Side-chain replacements in a minibinder against a MerR family regulator

The target was a MerR family transcriptional regulator from Limosilactobacillus.

Target sequence: MSAERGSLFKKMVEENSLRISLKELSTASGVSGRQLRYWEEKGFIKSEQSQAGKAHKYTLQTMFKVISIKDLLDQGYTLAKATEIIGQHQHVRHAIRQFVRDNLLKIQEDNDGVQMNIGQLTDHPEYDVEVQITTSQENVNLRLVPHRQRKSEKNGHKN

Starting binder sequence: MKLSEIFFNYIFYILMQLALFKIINNGGGGSEEAVEKFAEETEELFKEIAKDNDPDRVKRLGKNLKPVVKILYKNFKKLQ

Structure prediction before any mutation:
């Protein structure tokens, strides 16, 4: 990934870089625009007004929140309860975002696909989990690999 | 079950972050056919991961994956 693409990727993962319209939010979530305006009026979701009175825009985080609320509504929760549940899991969502950000920026790409080290197993800290996705075969493979601590190994002398 | 209350939302979120990475890595993404195929493959992956838990919920939430991928692709191109 070029340095320019890497910078854009960071912006997009931080959720402040992508903005979507009310229509796009409605399409992504299956919630009508009228319902979404009602949710915004009641404070369950927020939008950003663009300068010069342009239409409201919504962040990626808001899109995922709306999709999550809709899923809970479909299971029979009220809007207030669904929003409460999503709020209670904010720390988990933050942890997921941090995990994706940290690991997607460490992705190594080669001619055969993508490799990503997603960290140590808690119960077996001598191992890391490595995810490999081959582009040619479109396979997802998980492997245990030895955990490698970063060490400076200097001989102090060069021959 | 308590874990599954929002389990599918977490899986959906992870898959959408991976989809965003793939869109960016392909430089804003080739042909419309390639984006459509990628969106379909992402939806099928979600369904396979979650098929043994709550099939009706998986089917409903899985239908959000294609529109989300297409919206991400469209809006990433605007950043170009």
């Amino acid at each position: 990934m070029s340095a320019e693409r890497g910078s854009l990727f960071k912006k997009m993962v931080e959720e402040n870089s992508l903005r979507i319209s009310l229509k796009e939010l409605s399409t992504a979530s299956g919630v009508s625009g009228r319902q979404l305006r009602y949710w915004e009026e009641k404070g369950f979701i927020k939008s950003e007004q663009s300068q010069a009175g342009k239409a409201h825009k919504y962040t990626l985080q808001t899109m995922f929140k709306v999709i999550s609320i809709k899923d809970l509504l479909d299971q029979g929760y009220t809007l207030a309860k669904a929003t409460e549940i999503i709020g209670q899991h904010q720390h988990v969502r933050h942890a997921i975002r941090q995990f994706v950000r940290d690991n997607l920026l460490k992705i190594q790409e080669d001619n055969d696909g993508v490799q990503m080290n997603i960290g140590q197993l808690t119960d077996h800290p001598e191992y890391d989990v490595e995810v490999q996705i081959t582009t040619s075969q479109e396979n997802v493979n998980l492997r245990l690999v030895p955990h490698r601590q970063r060490k400076s190994e200097k001989n102090g002398h060069k021959n | 079950m308590k874990l599954s209350e929002i389990f599918f939302n977490y899986i959906f979120y992870i898959l959408m972050q991976l989809a965003l990475f793939k869109i960016i890595n392909n430089g804003g993404g080739g042909s419309e056919e390639a984006v459509e195929k990628f969106a379909e493959e992402t939806e099928e992956l979600f369904k396979e991961i979650a098929k043994d838990n709550d099939p009706d919920r998986v089917k409903r939430l899985g239908k959000n994956l294609k529109p989300v991928v297409k919206i991400l692709y469209k809006n990433f191109k605007k950043l170009q």

All structures were modeled, and every statement about binding is a prediction drawn from them rather than a measurement.

Round 1 made two replacements in the binder's first helix, L to F at position 20 and F to Q at position 21. L20 had rested against target M12 and L18, and F21 against target M1, F9, L104 and I107. The pair was strongly disfavored by the calculation, and the starting design remained the incumbent. No reliable binding arrangement emerged. Altering two adjacent hydrophobic contacts at once may have spoiled their fit, but neither replacement could be blamed individually.

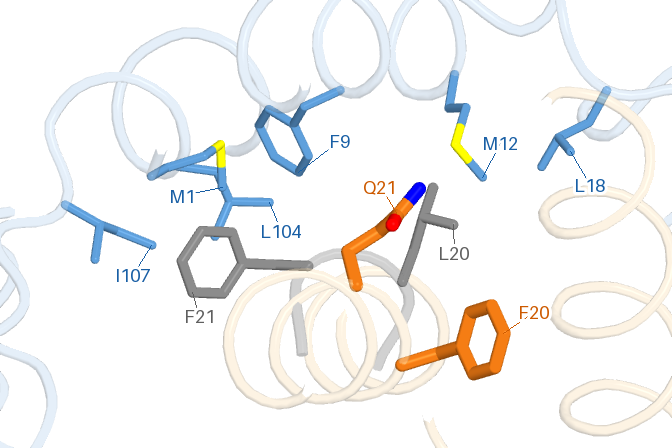
L to F at position 20 and F to Q at position 21, overlaid on the earlier pose, with old side chains gray, new ones orange and target M1, F9, M12, L18, L104 and I107 blue. In every panel, a dashed line is a polar contact in that particular model; a bond that most other predictions lack is treated as absent in the text.

In round 2, the same helix received E to M at position 5 and I to Y at position 6. E5 had hydrogen bonded to target Y77, and I6 had touched target H89. This variant was predicted to bind far worse and was dropped. Its placement was uncertain, perhaps because methionine lacks glutamate's hydrogen-bonding carboxylate or because tyrosine needed too much room.

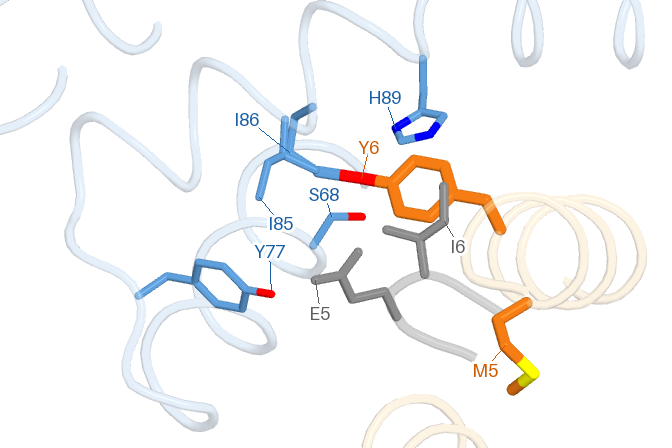
E to M at position 5 and I to Y at position 6, with target Y77, I85, I86 and H89.

Round 3 tested V to A at position 68 in the third helix, where valine had contacted target A28 and M63. The calculation favored the replacement, and this design became the incumbent. A68 kept the contact with target M63, which binder M16 now also reached, while binder F12 and M16 left target F64. The smaller side chain probably let the helices settle differently against the target.

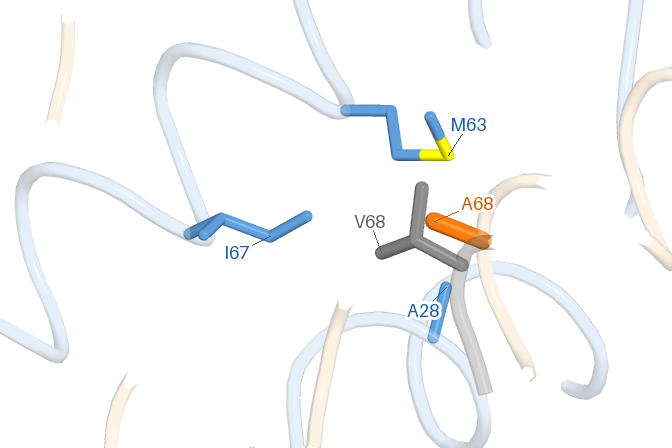
V to A at position 68, with target A28, M63 and I67.

Round 4 combined N to L at position 9 with Y to Q at position 13, both in the first helix. N9 had touched target F64 and S68 and hydrogen bonded to D71, while Y13 had lain against target F64 and R97. The pair was predicted to be harmless but offered no clear gain, so the incumbent stood. L9 contacted target S68 and D71, and Q13 retained only target F64. Two small effects, or two opposing ones, could have produced this result.

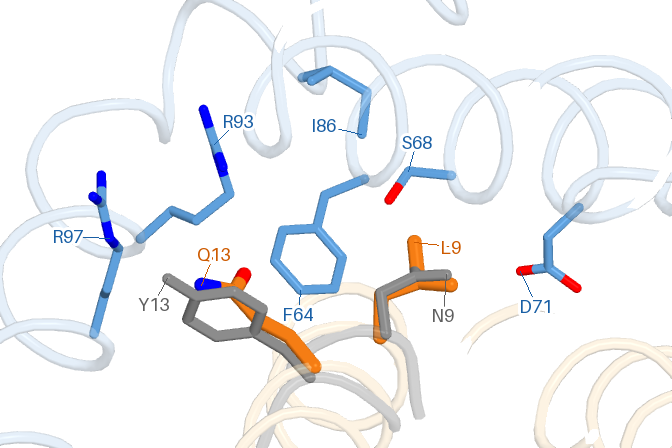
N to L at position 9 and Y to Q at position 13, with target F64, S68, D71 and R97.

Round 5 introduced E to D at position 48 in the second helix and L to A at position 61 in the third. E48 had only grazed target T135, as L61 had target I67 and D71. Predicted binding was much worse, and neither replacement was kept. The new residues made no persistent target contacts, and the interface changes did not explain so large a loss. L61 may have supported the binder's own fold.

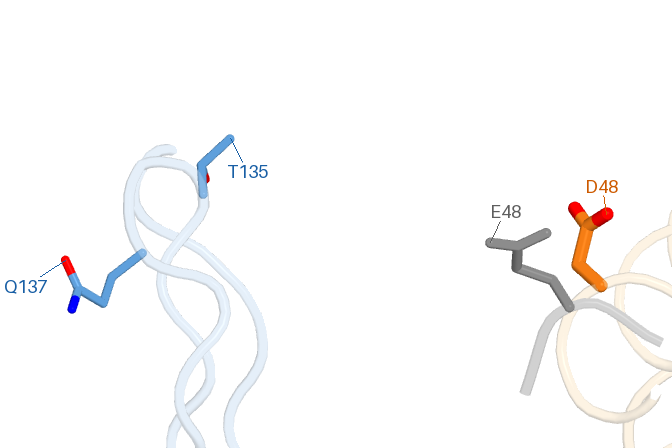
E to D at position 48, with target T135 and Q137.

The replacements in round 6 were I to D at position 24 and I to Q at position 71. In the first helix, I24 had contacted target R5 and F9, with a backbone hydrogen bond to R5. In the third, I71 had met target I20, E24, T27 and A28. The calculation strongly disfavored the variant, which was discarded. No dependable complex was obtained, plausibly because polar groups had displaced hydrophobic packing at two sites.

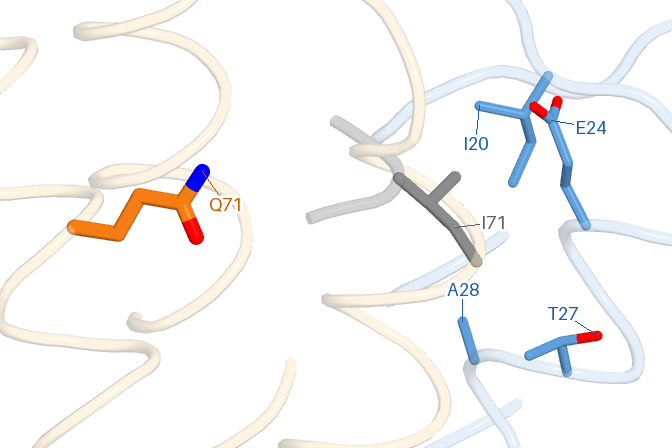
I to Q at position 71, overlaid on the earlier pose, with target I20, E24, T27 and A28.

Round 7 paired F to E at position 7 with N to S at position 64. F7, in the first helix, had no lasting target contact, while N64, in the third, had touched target S29. Predicted to bind better, this design became the incumbent. The binder shifted, with S64 hydrogen bonding to the backbone of target A28 and contacting target I67, although binder E5 lost target Y77. E7 remained unengaged. A short hydroxyl side chain may suit a close approach to the target backbone, but its contribution was not isolated.

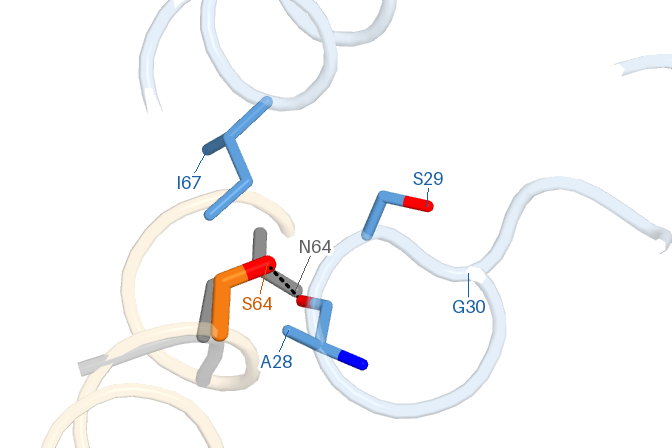
N to S at position 64, with target A28, S29, G30 and I67.

Round 8 altered the third helix with R to Y at position 57 and L to K at position 61. R57 had formed a salt bridge with target D71 and touched Q75, and L61 had also contacted target D71. The combination was predicted to be very harmful and was rejected. It could not be placed reliably. Removal of the salt bridge was one likely cause, and loss of L61, shared with round 5, was another.

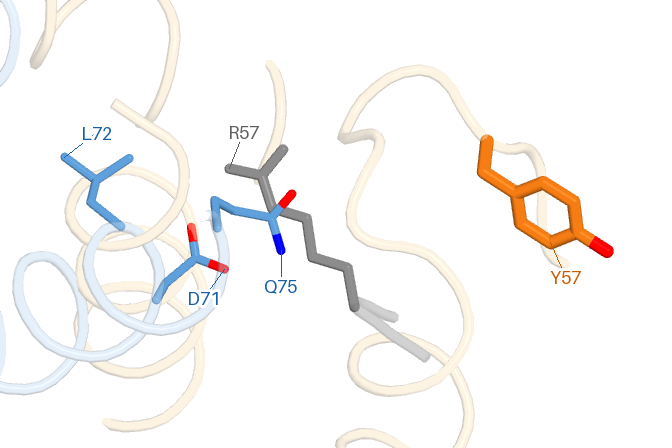
R to Y at position 57, overlaid on the earlier pose, with target D71, L72 and Q75.

Round 9 examined Y to Q at position 13 alone. In the incumbent, Y13 hydrogen bonded to target Q61 and lay against target F64, R93 and I96. The replacement was disfavored by the calculation and was not retained. Of those partners, Q13 kept only F64, suggesting that glutamine could not cover the surface spanned by an aromatic ring.

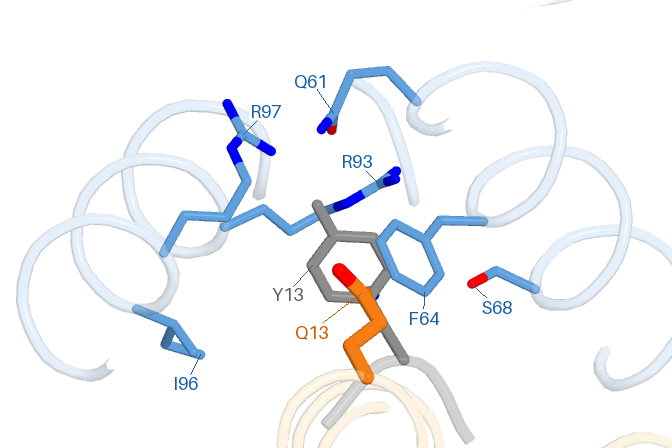
Y to Q at position 13, with target Q61, F64, R93 and I96.

In round 10, the third helix received R to Y at position 60 and I to H at position 71. R60 had made a salt bridge with target D74, and I71 had rested on target E24 and A28. Far worse binding was predicted, leaving the incumbent in place. The bound geometry was unresolved. Either the missing charge pair or a polar ring in place of isoleucine could have been responsible.

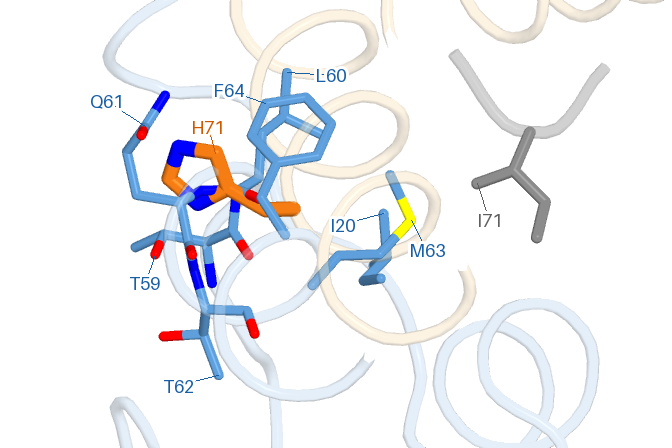
I to H at position 71, overlaid on the earlier pose, with target I20, L60, M63 and F64.

Round 11 joined N to L at position 9 with L to M at position 72. N9 had hydrogen bonded to target S68 and D71, and binder L72, in the third helix, had touched target L60. The pair was predicted to be helpful, and both replacements were carried forward. L9 lay against target S68, D71 and L72, while M72 kept target L60. Nonpolar packing may have outweighed the lost hydrogen bonds. That would also fit L9 offsetting Q13 in round 4, although L9 was never tested alone.

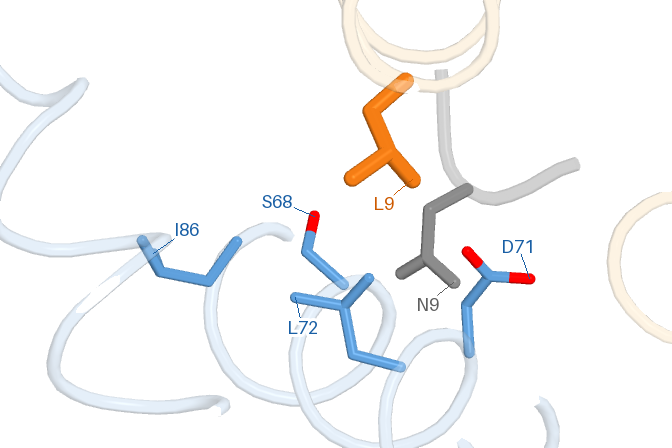
N to L at position 9, with target S68, D71, L72 and I86.

Round 12 made the replacements M to H at position 1 and F to Q at position 21. The binder's terminal M1 had touched target L121 and H124, and F21 had contacted target L104 and I133. The calculation favored this design, which became the incumbent. H1 found no stable partner, whereas Q21 hydrogen bonded to target E15 and met target V100 and R101. Glutamine may suit these partly charged surroundings, though credit could not be divided. Its acceptance here pointed to F20, or the earlier binding geometry, as the difficulty in round 1.

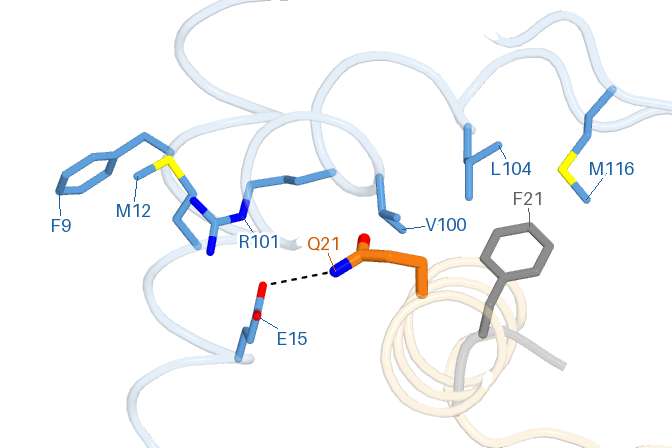
F to Q at position 21, with target E15, V100, R101 and L104.

Round 13 tested L to F at position 3, a loop residue without sustained target contact. Predicted binding was essentially unchanged, and the incumbent was retained. F3 likewise made no lasting contact, so the added ring presumably had little to act on.

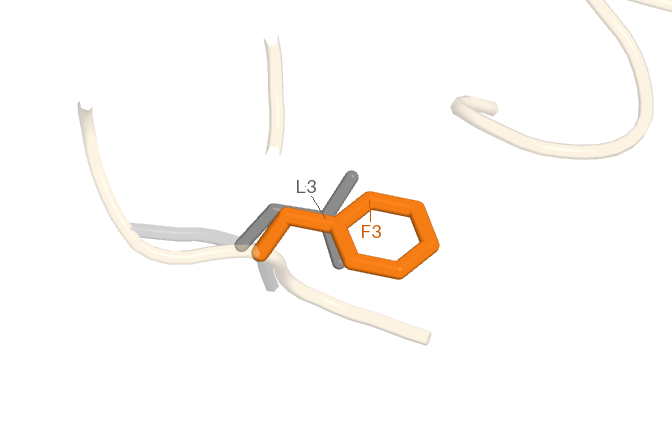
L to F at position 3, with no target residue near enough to be drawn.

Round 14 combined G to E at position 29 with L to M at position 79. G29 had sat unengaged in a loop, while L79, in the third helix, had touched target S17 and L18. The variant was heavily disfavored by the calculation and was set aside. M79 additionally reached target M12, but the binder shifted. Its L9 lost target D71 and L72, and its Y10 lost a hydrogen bond to target H89. Either a less flexible loop or altered packing at position 79 may have displaced the first helix.

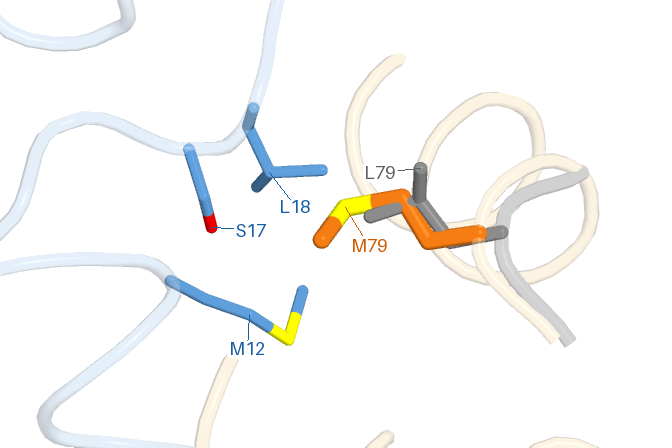
L to M at position 79, with the old binder overlaid on the new pose beside target M12, S17 and L18.

Round 15 placed Y to L at position 13 and L to M at position 18 in the first helix. Y13 had engaged target Q61, F64, R93 and I96, and binder L18 had contacted target V100 and L104. The design was predicted to bind much worse and was dropped. No trustworthy placement was found. Loss of the aromatic ring was a plausible cause, as in round 9, although M18 may have contributed.

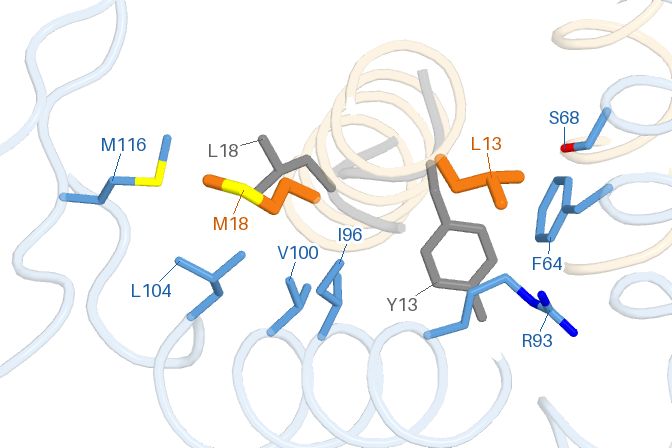
Y to L at position 13 and L to M at position 18, overlaid on the earlier pose, with target F64, I96, V100 and L104.

Round 16 involved S to W at position 64 and M to V at position 72. S64 had bonded to the backbone of target A28 and touched target I67, and M72 had rested on target L60 and F64. The replacements were predicted to be highly harmful, and neither was kept. The complex was poorly defined. Tryptophan was probably too large for a site that had accommodated asparagine and serine, and valine may have lacked the reach of leucine or methionine.

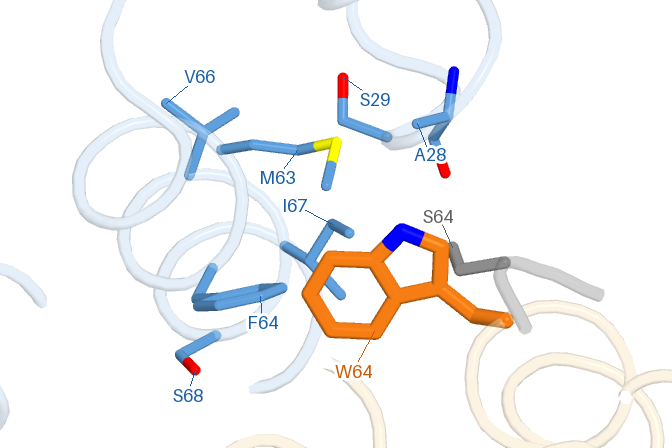
S to W at position 64, overlaid on the earlier pose, with target A28, S29, M63 and I67.

Round 17 introduced K to H at position 51 and L to G at position 79. The loop residue K51 had no regular target partner, while L79 had contacted target S17 and L18. The calculation disfavored the pair by a wide margin, and the incumbent stood. No convincing bound arrangement remained. Glycine, which removes the packing side chain and tends to destabilize helices, was the likelier cause.

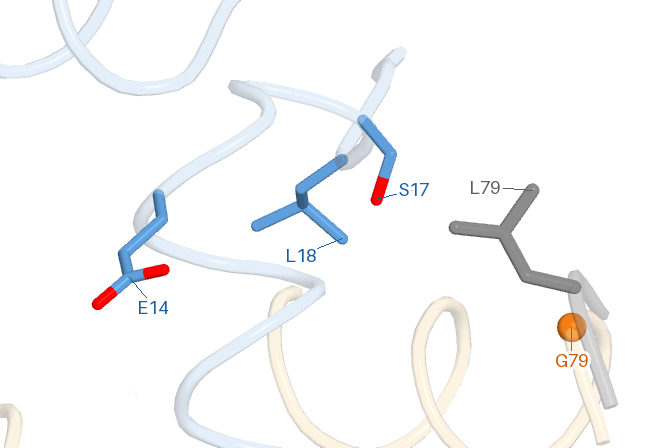
L to G at position 79, with target E14, S17 and L18.

In round 18, I to K at position 6 accompanied Y to P at position 13. I6 had touched target H89, and Y13 had spanned target Q61, F64, R93 and I96. Predicted binding fell sharply, and the variant was rejected. Its position on the target was indeterminate. Proline probably distorted the first helix as well as removing the ring, and lysine put a charge at a packing site.

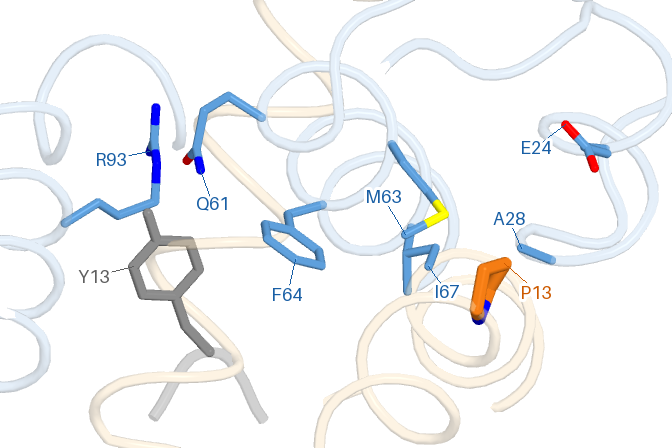
Y to P at position 13, overlaid on the earlier pose, with target Q61, F64, I67 and R93.

Round 19 tested Y to W at position 13 with K to H at position 22. Y13 had the same partners as before, and K22, further along the helix, had no consistent target contact. The calculation showed no clear preference, so the incumbent was kept. W13 hydrogen bonded to target S68 and lay against target H89, V92, R93 and I96, while H22 stayed unengaged. The new aromatic contacts may have balanced the hydrogen bonds lost by binder Y10 and Q21.

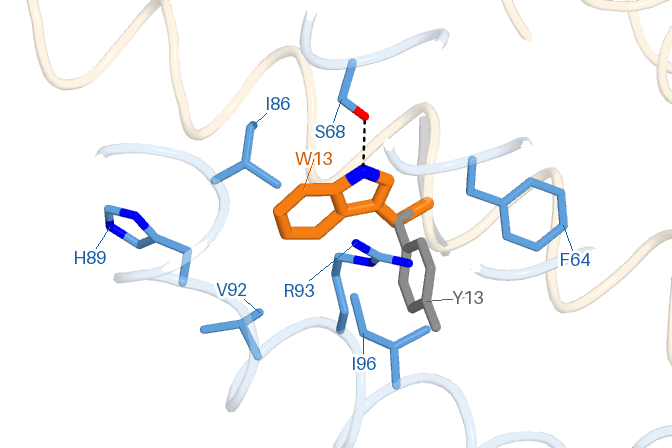
Y to W at position 13, with target S68, H89, V92, R93 and I96.

The best design overall was that of round 12, which was predicted to bind far better than the start and had a confidently modeled interface. It carried the new residues H1, E7, L9, Q21, S64, A68 and M72.

Final binder sequence: HKLSEIEFLYIFYILMQLALQKIINNGGGGSEEAVEKFAEETEELFKEIAKDNDPDRVKRLGKSLKPAVKIMYKNFKKLQ

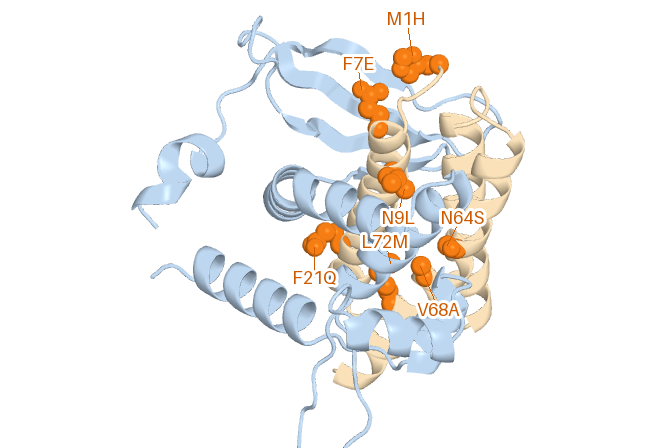
The final complex, with the target pale blue, the binder pale orange and side chains differing from the start as orange spheres.

Taken together, the predictions favored a binder that met this target with its first and third helices. In the first, position 13 called for an aromatic side chain against target R93 and I96, with tyrosine also reaching target F64 and Q61. The favored design placed leucine at position 9 against target S68, D71 and L72, and glutamine at position 21 beside target E15. It retained I6 and Y10 at target H89.

In the third helix, the predictions favored small residues at positions 64 and 68, facing target A28, I67 and M63, and sizeable nonpolar residues at positions 71, 72 and 79, facing target I20, L60 and L18, respectively. Arginines at positions 57 and 60 paired with target D71 and D74. Disfavored designs included those with a nonaromatic residue at position 13, bulk at 64, polar residues at 71 or glycine at 79, and those lacking L61 or either arginine. Of these preferences, only the ones at positions 13 and 68 were supported by single replacements, and the rest were inferred from pairs and modeled contacts.